Nanobody designs against an alpha galactosidase C-terminal beta sandwich domain-containing protein

Target, from a Bryobacterales bacterium: MLIVAALLAALNSSASPCALAQWAMGRGEKPAVLDIAVMQVEERGAGPARLAWQDPDVEIWVRPLDDGETALMLVNRAKRPVSADVIWRELGLGEKRAILRVFDVLKRKNLGKVHGGFAHRLEAGSCALFRLEP

Starting nanobody, numbered sequentially rather than by an antibody scheme: QVQLVESGGGLVQPGGSLRLSCAASGFTLSDADMYWVRQAPGKGPEWLSHMSPDGSKIKYTDSVKGRFTISRDNAKNTLYLQMNSLKPDDTAVYYCVAFFPSDDQTEYWGQGTQVTVSS

Predicted starting complex, target first:
Amino acid sequence: MLIVAALLAALNSSASPCALAQWAMGRGEKPAVLDIAVMQVEERGAGPARLAWQDPDVEIWVRPLDDGETALMLVNRAKRPVSADVIWRELGLGEKRAILRVFDVLKRKNLGKVHGGFAHRLEAGSCALFRLEP
Amino acid sequence: QVQLVESGGGLVQPGGSLRLSCAASGFTLSDADMYWVRQAPGKGPEWLSHMSPDGSKIKYTDSVKGRFTISRDNAKNTLYLQMNSLKPDDTAVYYCVAFFPSDDQTEYWGQGTQVTVSS
């Protein structure tokens, strides 16, 4: 019972998607929640995050991870939902028709092999975090 | 069925040492990312150390670097945390965590073992 109560307290604590994603990218303060998938991205960092692309609504950040992987953060700065277009070549993540295996870290989903890039819908002021595996 | 069982916690004086064990069953340690995580009273949980599946990459959080050492014994399927130069701030419940980053990024936790550092 005590072990279950401690685990329930940890699971019931949550940080915003942006707080989690920023911390995983080596930016911002460590959140109070325990999310192993996000922690793995944070601790695997092999260098600083960089702003790889932006327009008035969307920022796309990339951070090198060990083993040649990349952390990808999408930020919606708008006060409305937007669709962010992620394109490998524009982010410096491949030459031509690069294929990356994409993991949605916050939703804990394997999106499989993705050719060239993908579109992702973001709620107003929200963030998304992905791990990209060559 | 994946199970993790921590042991080796207890009461120790400041400056002392303890070795924690995490016996794994239902999987082989070389199939997972292994973590040591602790939770101090009234604080959020904190990851301490990580060992990659093949054992080749080991990382520590800053507060334990140089004092704590993660290791494993593949024959016993057991993960260890050697804790030296213990401080009162190290008082916490210590958890062993197995993380499988493929597919849907599943995780498994042990029950935890209490470490108390006090005079």

All structures and effects on binding described here are computed predictions, not measurements.

The first design changes Ser102 to Lys in the nanobody's CDR3, where the serine only grazes target Phe103. Predicted affinity is higher than for the starting sequence. The lysine lies against Phe103 and forms a salt bridge with target Glu133, so its extra reach probably helps. This design becomes the running best.

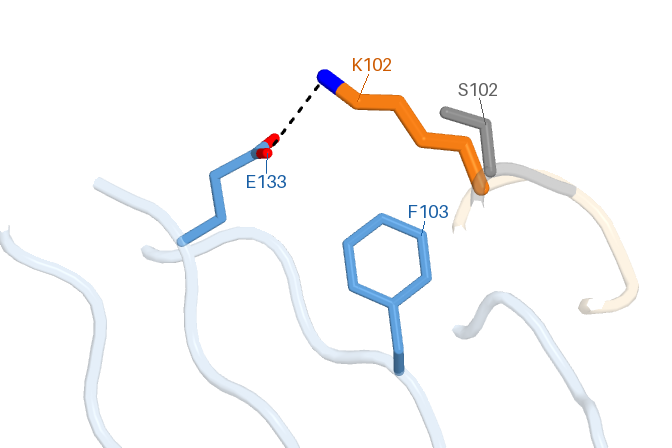
Ser102 to Lys beside target Phe103 and Glu133, with the old side chain in gray, the new one in orange and target residues in blue. Dashes in these pictures mark polar contacts in a single prediction; the text counts only contacts that most of the models share.

Next comes Tyr35 to His in CDR1. The tyrosine rests on target Ile36 and Met39 and hydrogen bonds to Glu43. Predicted binding is improved, and the replacement is kept. Histidine retains Ile36 and trades the other partners for contact and a hydrogen bond with target Gln40. Binder Asp33 and Lys59 gain contact with target Gln40 and Glu43 respectively, while binder Trp109 loses Ile36. The smaller ring may let this face settle better against the target helix.

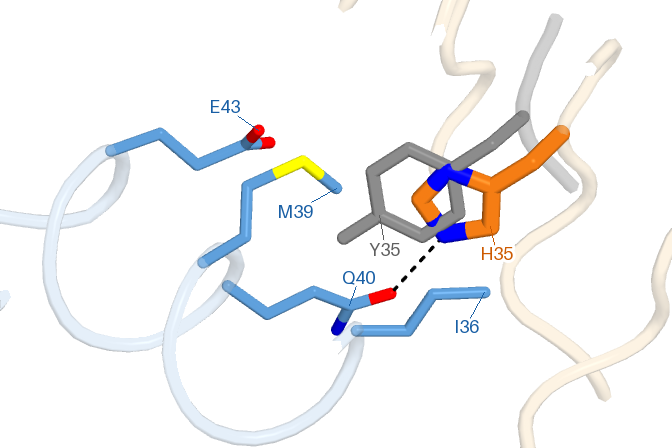
Tyr35 to His with target Ile36, Met39, Gln40 and Glu43.

Two CDR3 replacements follow together, Gln105 to Leu and Glu107 to Asp. The glutamine hydrogen bonds to the backbone of target Asp104 and holds target Arg108 through side-chain contact and a backbone hydrogen bond. The glutamate touches target Ile36 and forms a salt bridge with Arg108. By the model, the pair is more likely to bind, and both enter the running best. Leu105 gives up the Asp104 bond, keeps Arg108 and adds target Phe103 and Val105, while Asp107 preserves the glutamate's contacts. Covering a nonpolar patch is a plausible gain, but the credit cannot be divided between the replacements.

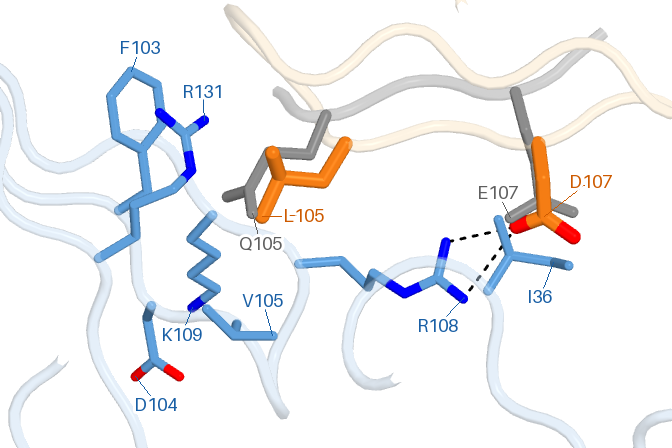
Gln105 to Leu and Glu107 to Asp with target Ile36, Phe103, Asp104, Val105 and Arg108.

Leu105 to Asn acts on the binder leucine that now touches target Phe103, Val105 and Arg108. Predicted affinity is much lower, so leucine stays. Asparagine keeps the Arg108 contacts but loses Phe103 and Val105. Because the two side chains are close in size, the result suggests that nonpolar character matters here.

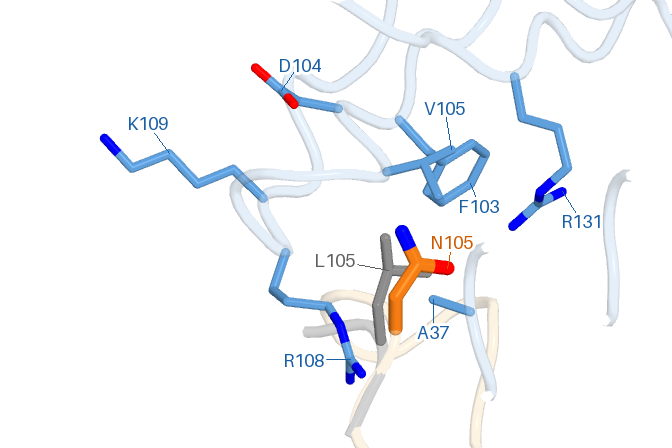
Leu105 to Asn with target Phe103, Val105 and Arg108.

Another CDR3 design changes Phe99 to Pro. The phenylalanine ring sits against Ile36, Ala37 and Gln40 of the target helix. The design is far less likely to bind, by the model, and is dropped. It cannot be placed reliably on the target, so its contacts are unknown. Proline removes the aromatic ring and constrains the backbone, and either could be responsible.

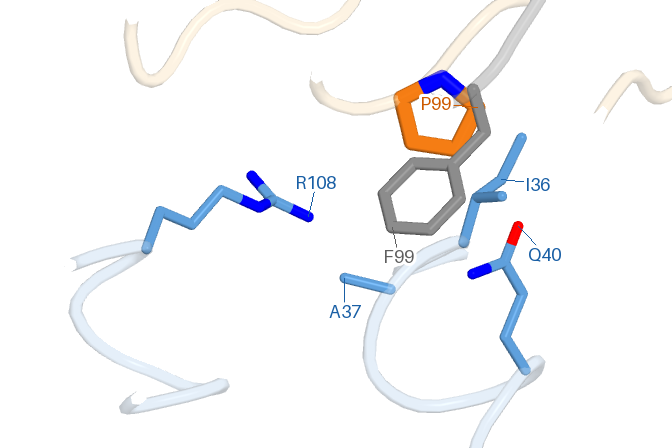
Phe99 to Pro with target Ile36, Ala37 and Gln40.

Leu105 to His puts a polar ring in place of the leucine lying across target Phe103, Val105 and Arg108. Predicted binding is reduced, and the running best stands. Histidine keeps Phe103 and Arg108, reaches target Ala37 and hydrogen bonds to target Arg131, while binder Tyr95 picks up target Val4. These additions apparently do not make up for losing the nonpolar contact with Val105, a loss shared with asparagine.

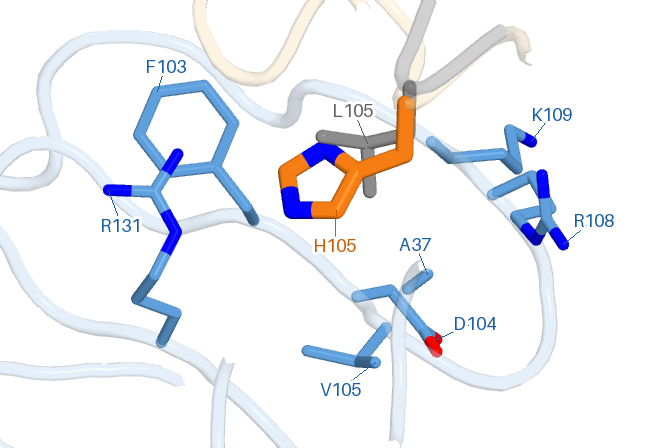
Leu105 to His with target Ala37, Phe103, Val105, Arg108 and Arg131.

The next replacement is Lys102 to His, at a lysine whose contact in the running best is its salt bridge to target Glu133. Predicted binding is essentially unchanged, and lysine is retained. Histidine hydrogen bonds to Glu133, touches target Phe103 and makes a backbone hydrogen bond to target Asn110. A full positive charge therefore seems dispensable if the side chain can reach these neighbors.

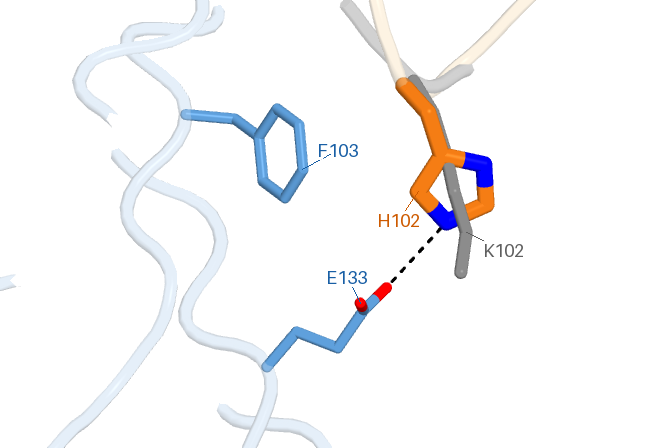
Lys102 to His with target Phe103 and Glu133.

Phe99 to Leu exchanges the ring against target Ile36, Ala37 and Gln40 for a smaller nonpolar group. The model gives a lower affinity, and phenylalanine remains. Leucine reaches Ile36 and Ala37 but not Gln40, and binder His50 now touches Gln40 without its former hydrogen bond. Leucine probably covers too little of the helix.

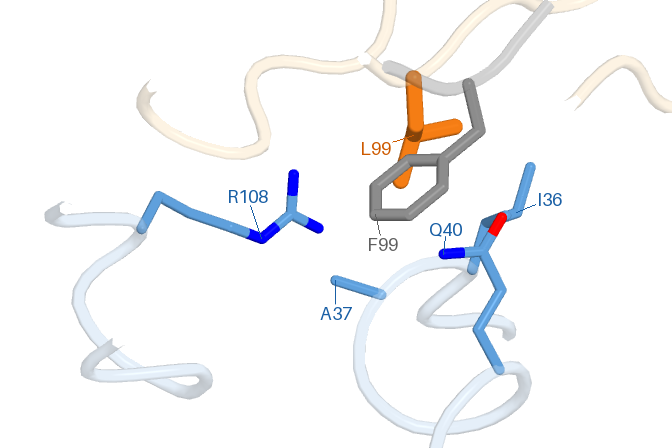
Phe99 to Leu with target Ile36, Ala37 and Gln40.

In CDR1, Asp33 to Asn neutralizes a side chain that rests against target Gln40. This design is less likely to bind, by the model, and is set aside. Asparagine keeps the contact and even adds a hydrogen bond to Gln40, so the contacts do not explain the decline.

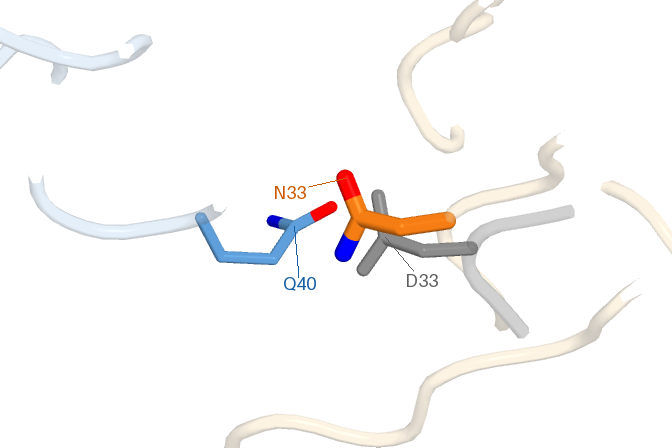
Asp33 to Asn with target Gln40.

Phe99 to Ser places a small polar residue where the ring meets target Ile36, Ala37 and Gln40. Predicted binding is sharply reduced, leaving the running best as it is. Serine hydrogen bonds to Gln40 but loses the ring's close packing, and binder His35 and His50 both lose their hydrogen bonds to Gln40. Binder Lys102 gains a salt bridge with target Glu69, which seems poor compensation for an uncovered nonpolar surface.

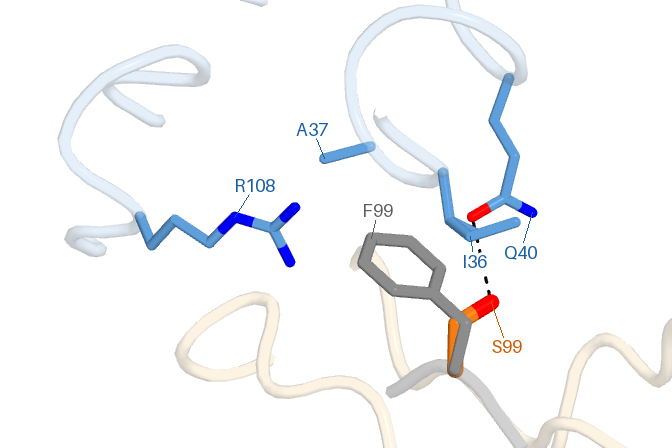
Phe99 to Ser with target Ile36, Ala37 and Gln40.

Asp107 to Arg reverses the charge of the binder residue that touches target Ile36 and pairs with target Arg108. Predicted affinity falls a long way, and aspartate is kept. The model finds no dependable arrangement for this complex. A likely cause is that a bulky positive group would face Arg108, turning attraction into repulsion.

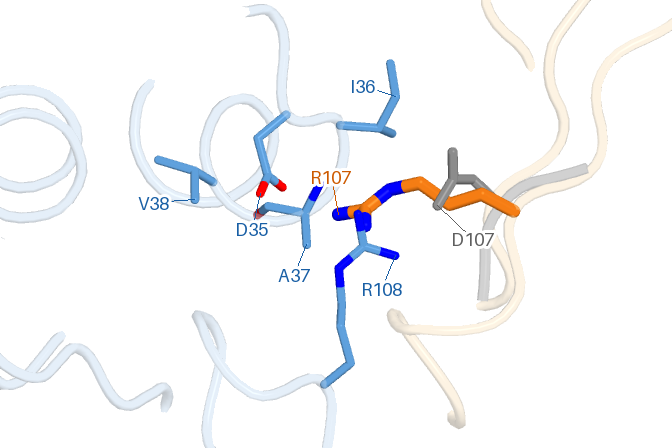
Asp107 to Arg, laid onto the earlier design's pose, with target Ile36, Ala37 and Arg108.

With Phe99 to Ile, a branched aliphatic side chain replaces the ring over target Ile36, Ala37 and Gln40. The design is much less likely to bind, by the model, and is not carried forward. Like leucine, isoleucine keeps Ile36 and Ala37, misses Gln40 and costs binder His50 its hydrogen bond there. The contacts do not show why it fares worse than leucine, though branching next to the backbone may fit poorly.

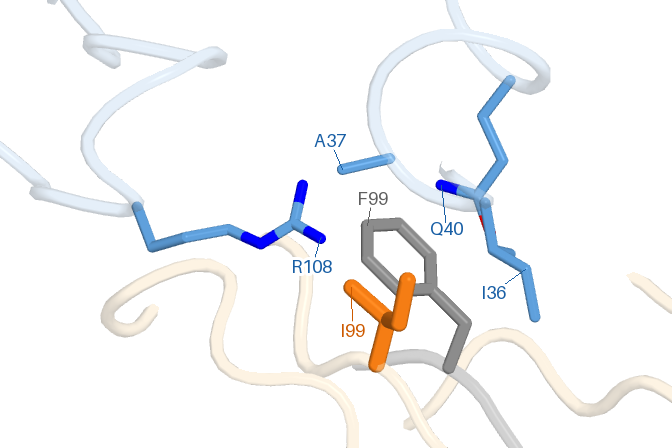
Phe99 to Ile with target Ile36, Ala37 and Gln40.

Pro101 to Leu changes a CDR3 residue that meets the target through a backbone hydrogen bond to Arg131. Predicted affinity is higher, making this the running best. In place of that bond, leucine nestles against target Phe103 and Arg131, probably extending the nonpolar cover of this sheet surface. Elsewhere, binder Leu105 gains target Lys109, binder Lys59 takes over from Lys57 in pairing with target Asp66, and binder His50 trades its Gln40 hydrogen bond for simple contact. That bond alone is thus unlikely to explain the results at position 99.

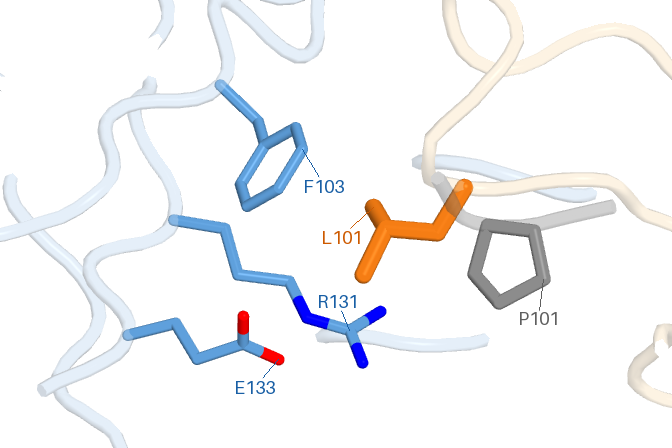
Pro101 to Leu with target Phe103, Arg131 and Glu133.

The following design combines Lys59 to Asn in CDR2 with Leu105 to Trp. The lysine forms salt bridges with target Glu43 and Asp66 and bonds to the Glu43 backbone, while the leucine now touches target Ala37, Phe103, Val105, Arg108 and Lys109. Predicted binding is greatly reduced, and neither replacement is kept. Asn59 still touches and hydrogen bonds to Glu43 but has no salt bridges, although binder Lys57 regains Asp66. Trp105 keeps the leucine's partners except Lys109. Binder Trp47, Lys102 and Asp104 also lose contacts with target Leu34, Asn110 and Lys109, respectively. Lost charge, excess bulk or both could be at fault.

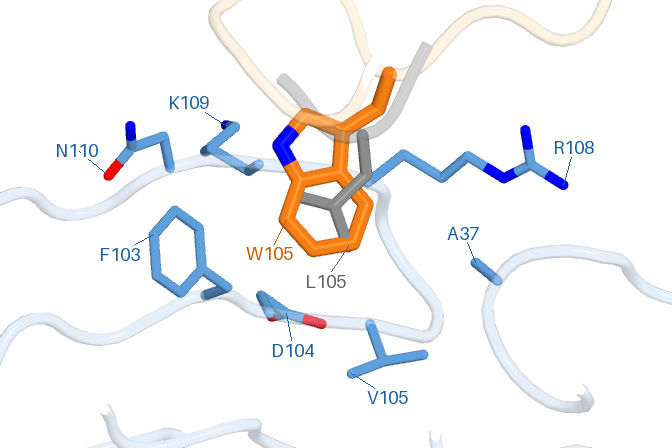
Leu105 to Trp with target Ala37, Phe103, Val105, Arg108 and Lys109.

Asp104 to Leu alters a CDR3 aspartate that lies against target Lys109, forms a salt bridge with it and hydrogen bonds to the backbone of target Asn110. The computed affinity is far lower, so aspartate stays. Leucine only brushes target Arg108, and binder Leu105 loses target Ala37. The carboxylate probably anchors this part of the loop in a way a nonpolar group cannot.

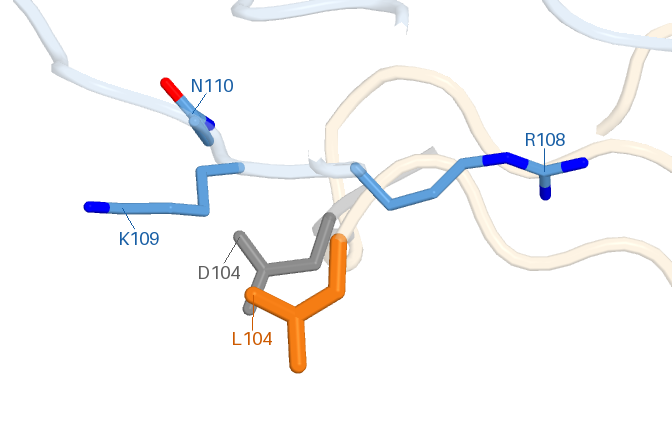
Asp104 to Leu with target Arg108, Lys109 and Asn110.

Leu101 to Phe enlarges the binder side chain resting on target Phe103 and Arg131. Predicted binding is reduced, and the running best keeps leucine. The ring holds both partners and adds target Gln40, but binder Val97 and Asp107 lose target Ile36, and binder Lys59 loses its salt bridge with target Asp66. Accommodating the ring may shift the nanobody at the expense of other contacts.

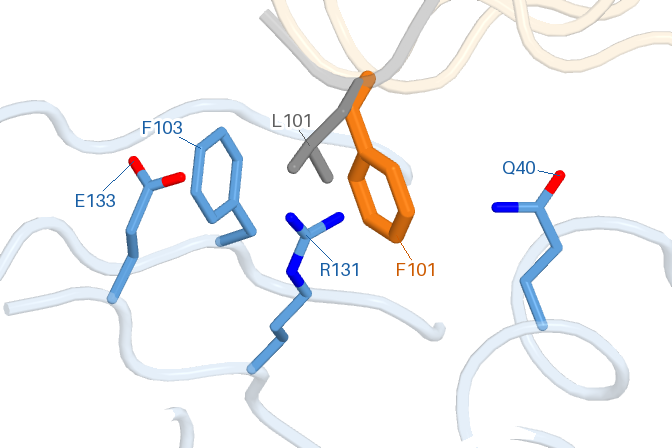
Leu101 to Phe with target Gln40, Phe103 and Arg131.

Lys57 to Ile in CDR2 is paired with Leu101 to Tyr. The lysine forms a salt bridge with target Asp67, and the leucine touches target Phe103 and Arg131. Predicted affinity is about the same, and the pair is not adopted. Ile57 only skims target Arg44, Asp66 and Asp67. Tyr101 keeps the leucine's partners and hydrogen bonds to target Glu133, while binder Asp33 gains a hydrogen bond to target Gln40. The hydroxyl may offset the cost of a ring or of the lost salt bridge, but the effects cannot be separated.

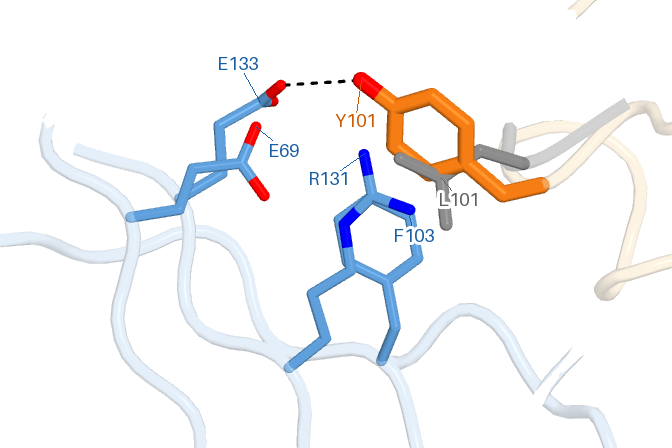
Leu101 to Tyr with target Phe103, Arg131 and Glu133.

The best design overall carries Tyr35 to His, Pro101 to Leu, Ser102 to Lys, Gln105 to Leu and Glu107 to Asp. Its predicted binding is greatly improved over the start, and its interface is modelled with confidence.

Final sequence: QVQLVESGGGLVQPGGSLRLSCAASGFTLSDADMHWVRQAPGKGPEWLSHMSPDGSKIKYTDSVKGRFTISRDNAKNTLYLQMNSLKPDDTAVYYCVAFFLKDDLTDYWGQGTQVTVSS

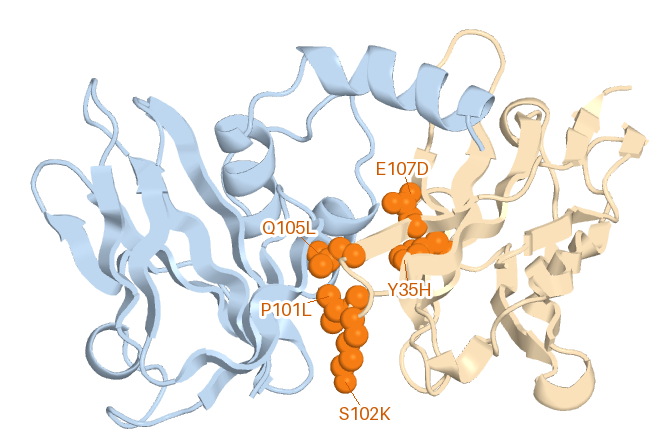
The final complex, with the target in pale blue, the nanobody in pale orange and side chains that differ from the start as orange spheres.

Against the target helix bearing Ile36, Ala37 and Gln40, the predictions favor phenylalanine at binder position 99, histidine over tyrosine at 35 and aspartate over asparagine at 33. Around target Phe103, they favor medium-sized nonpolar side chains, with leucine at both 101 and 105. Position 102 accepts lysine or histidine, and the final model has Lys102 touching Phe103 near the like-charged target Arg101, without the earlier Glu133 salt bridge. Acidic residues at binder 104 and 107 suit target Lys109 and Arg108. Binder Lys57 and Lys59 face the target's acidic Asp67, Asp66 and Glu43, and framework Val37, Pro45 and Trp47 cover target Leu34, though none of these was changed alone.

The predictions weigh against smaller side chains at binder 99, phenylalanine at 101, asparagine or histidine at 105, a nonpolar residue at 104 and a positive charge at 107. In these models, an added hydrogen bond does not make up for lost nonpolar cover at 99 or 105.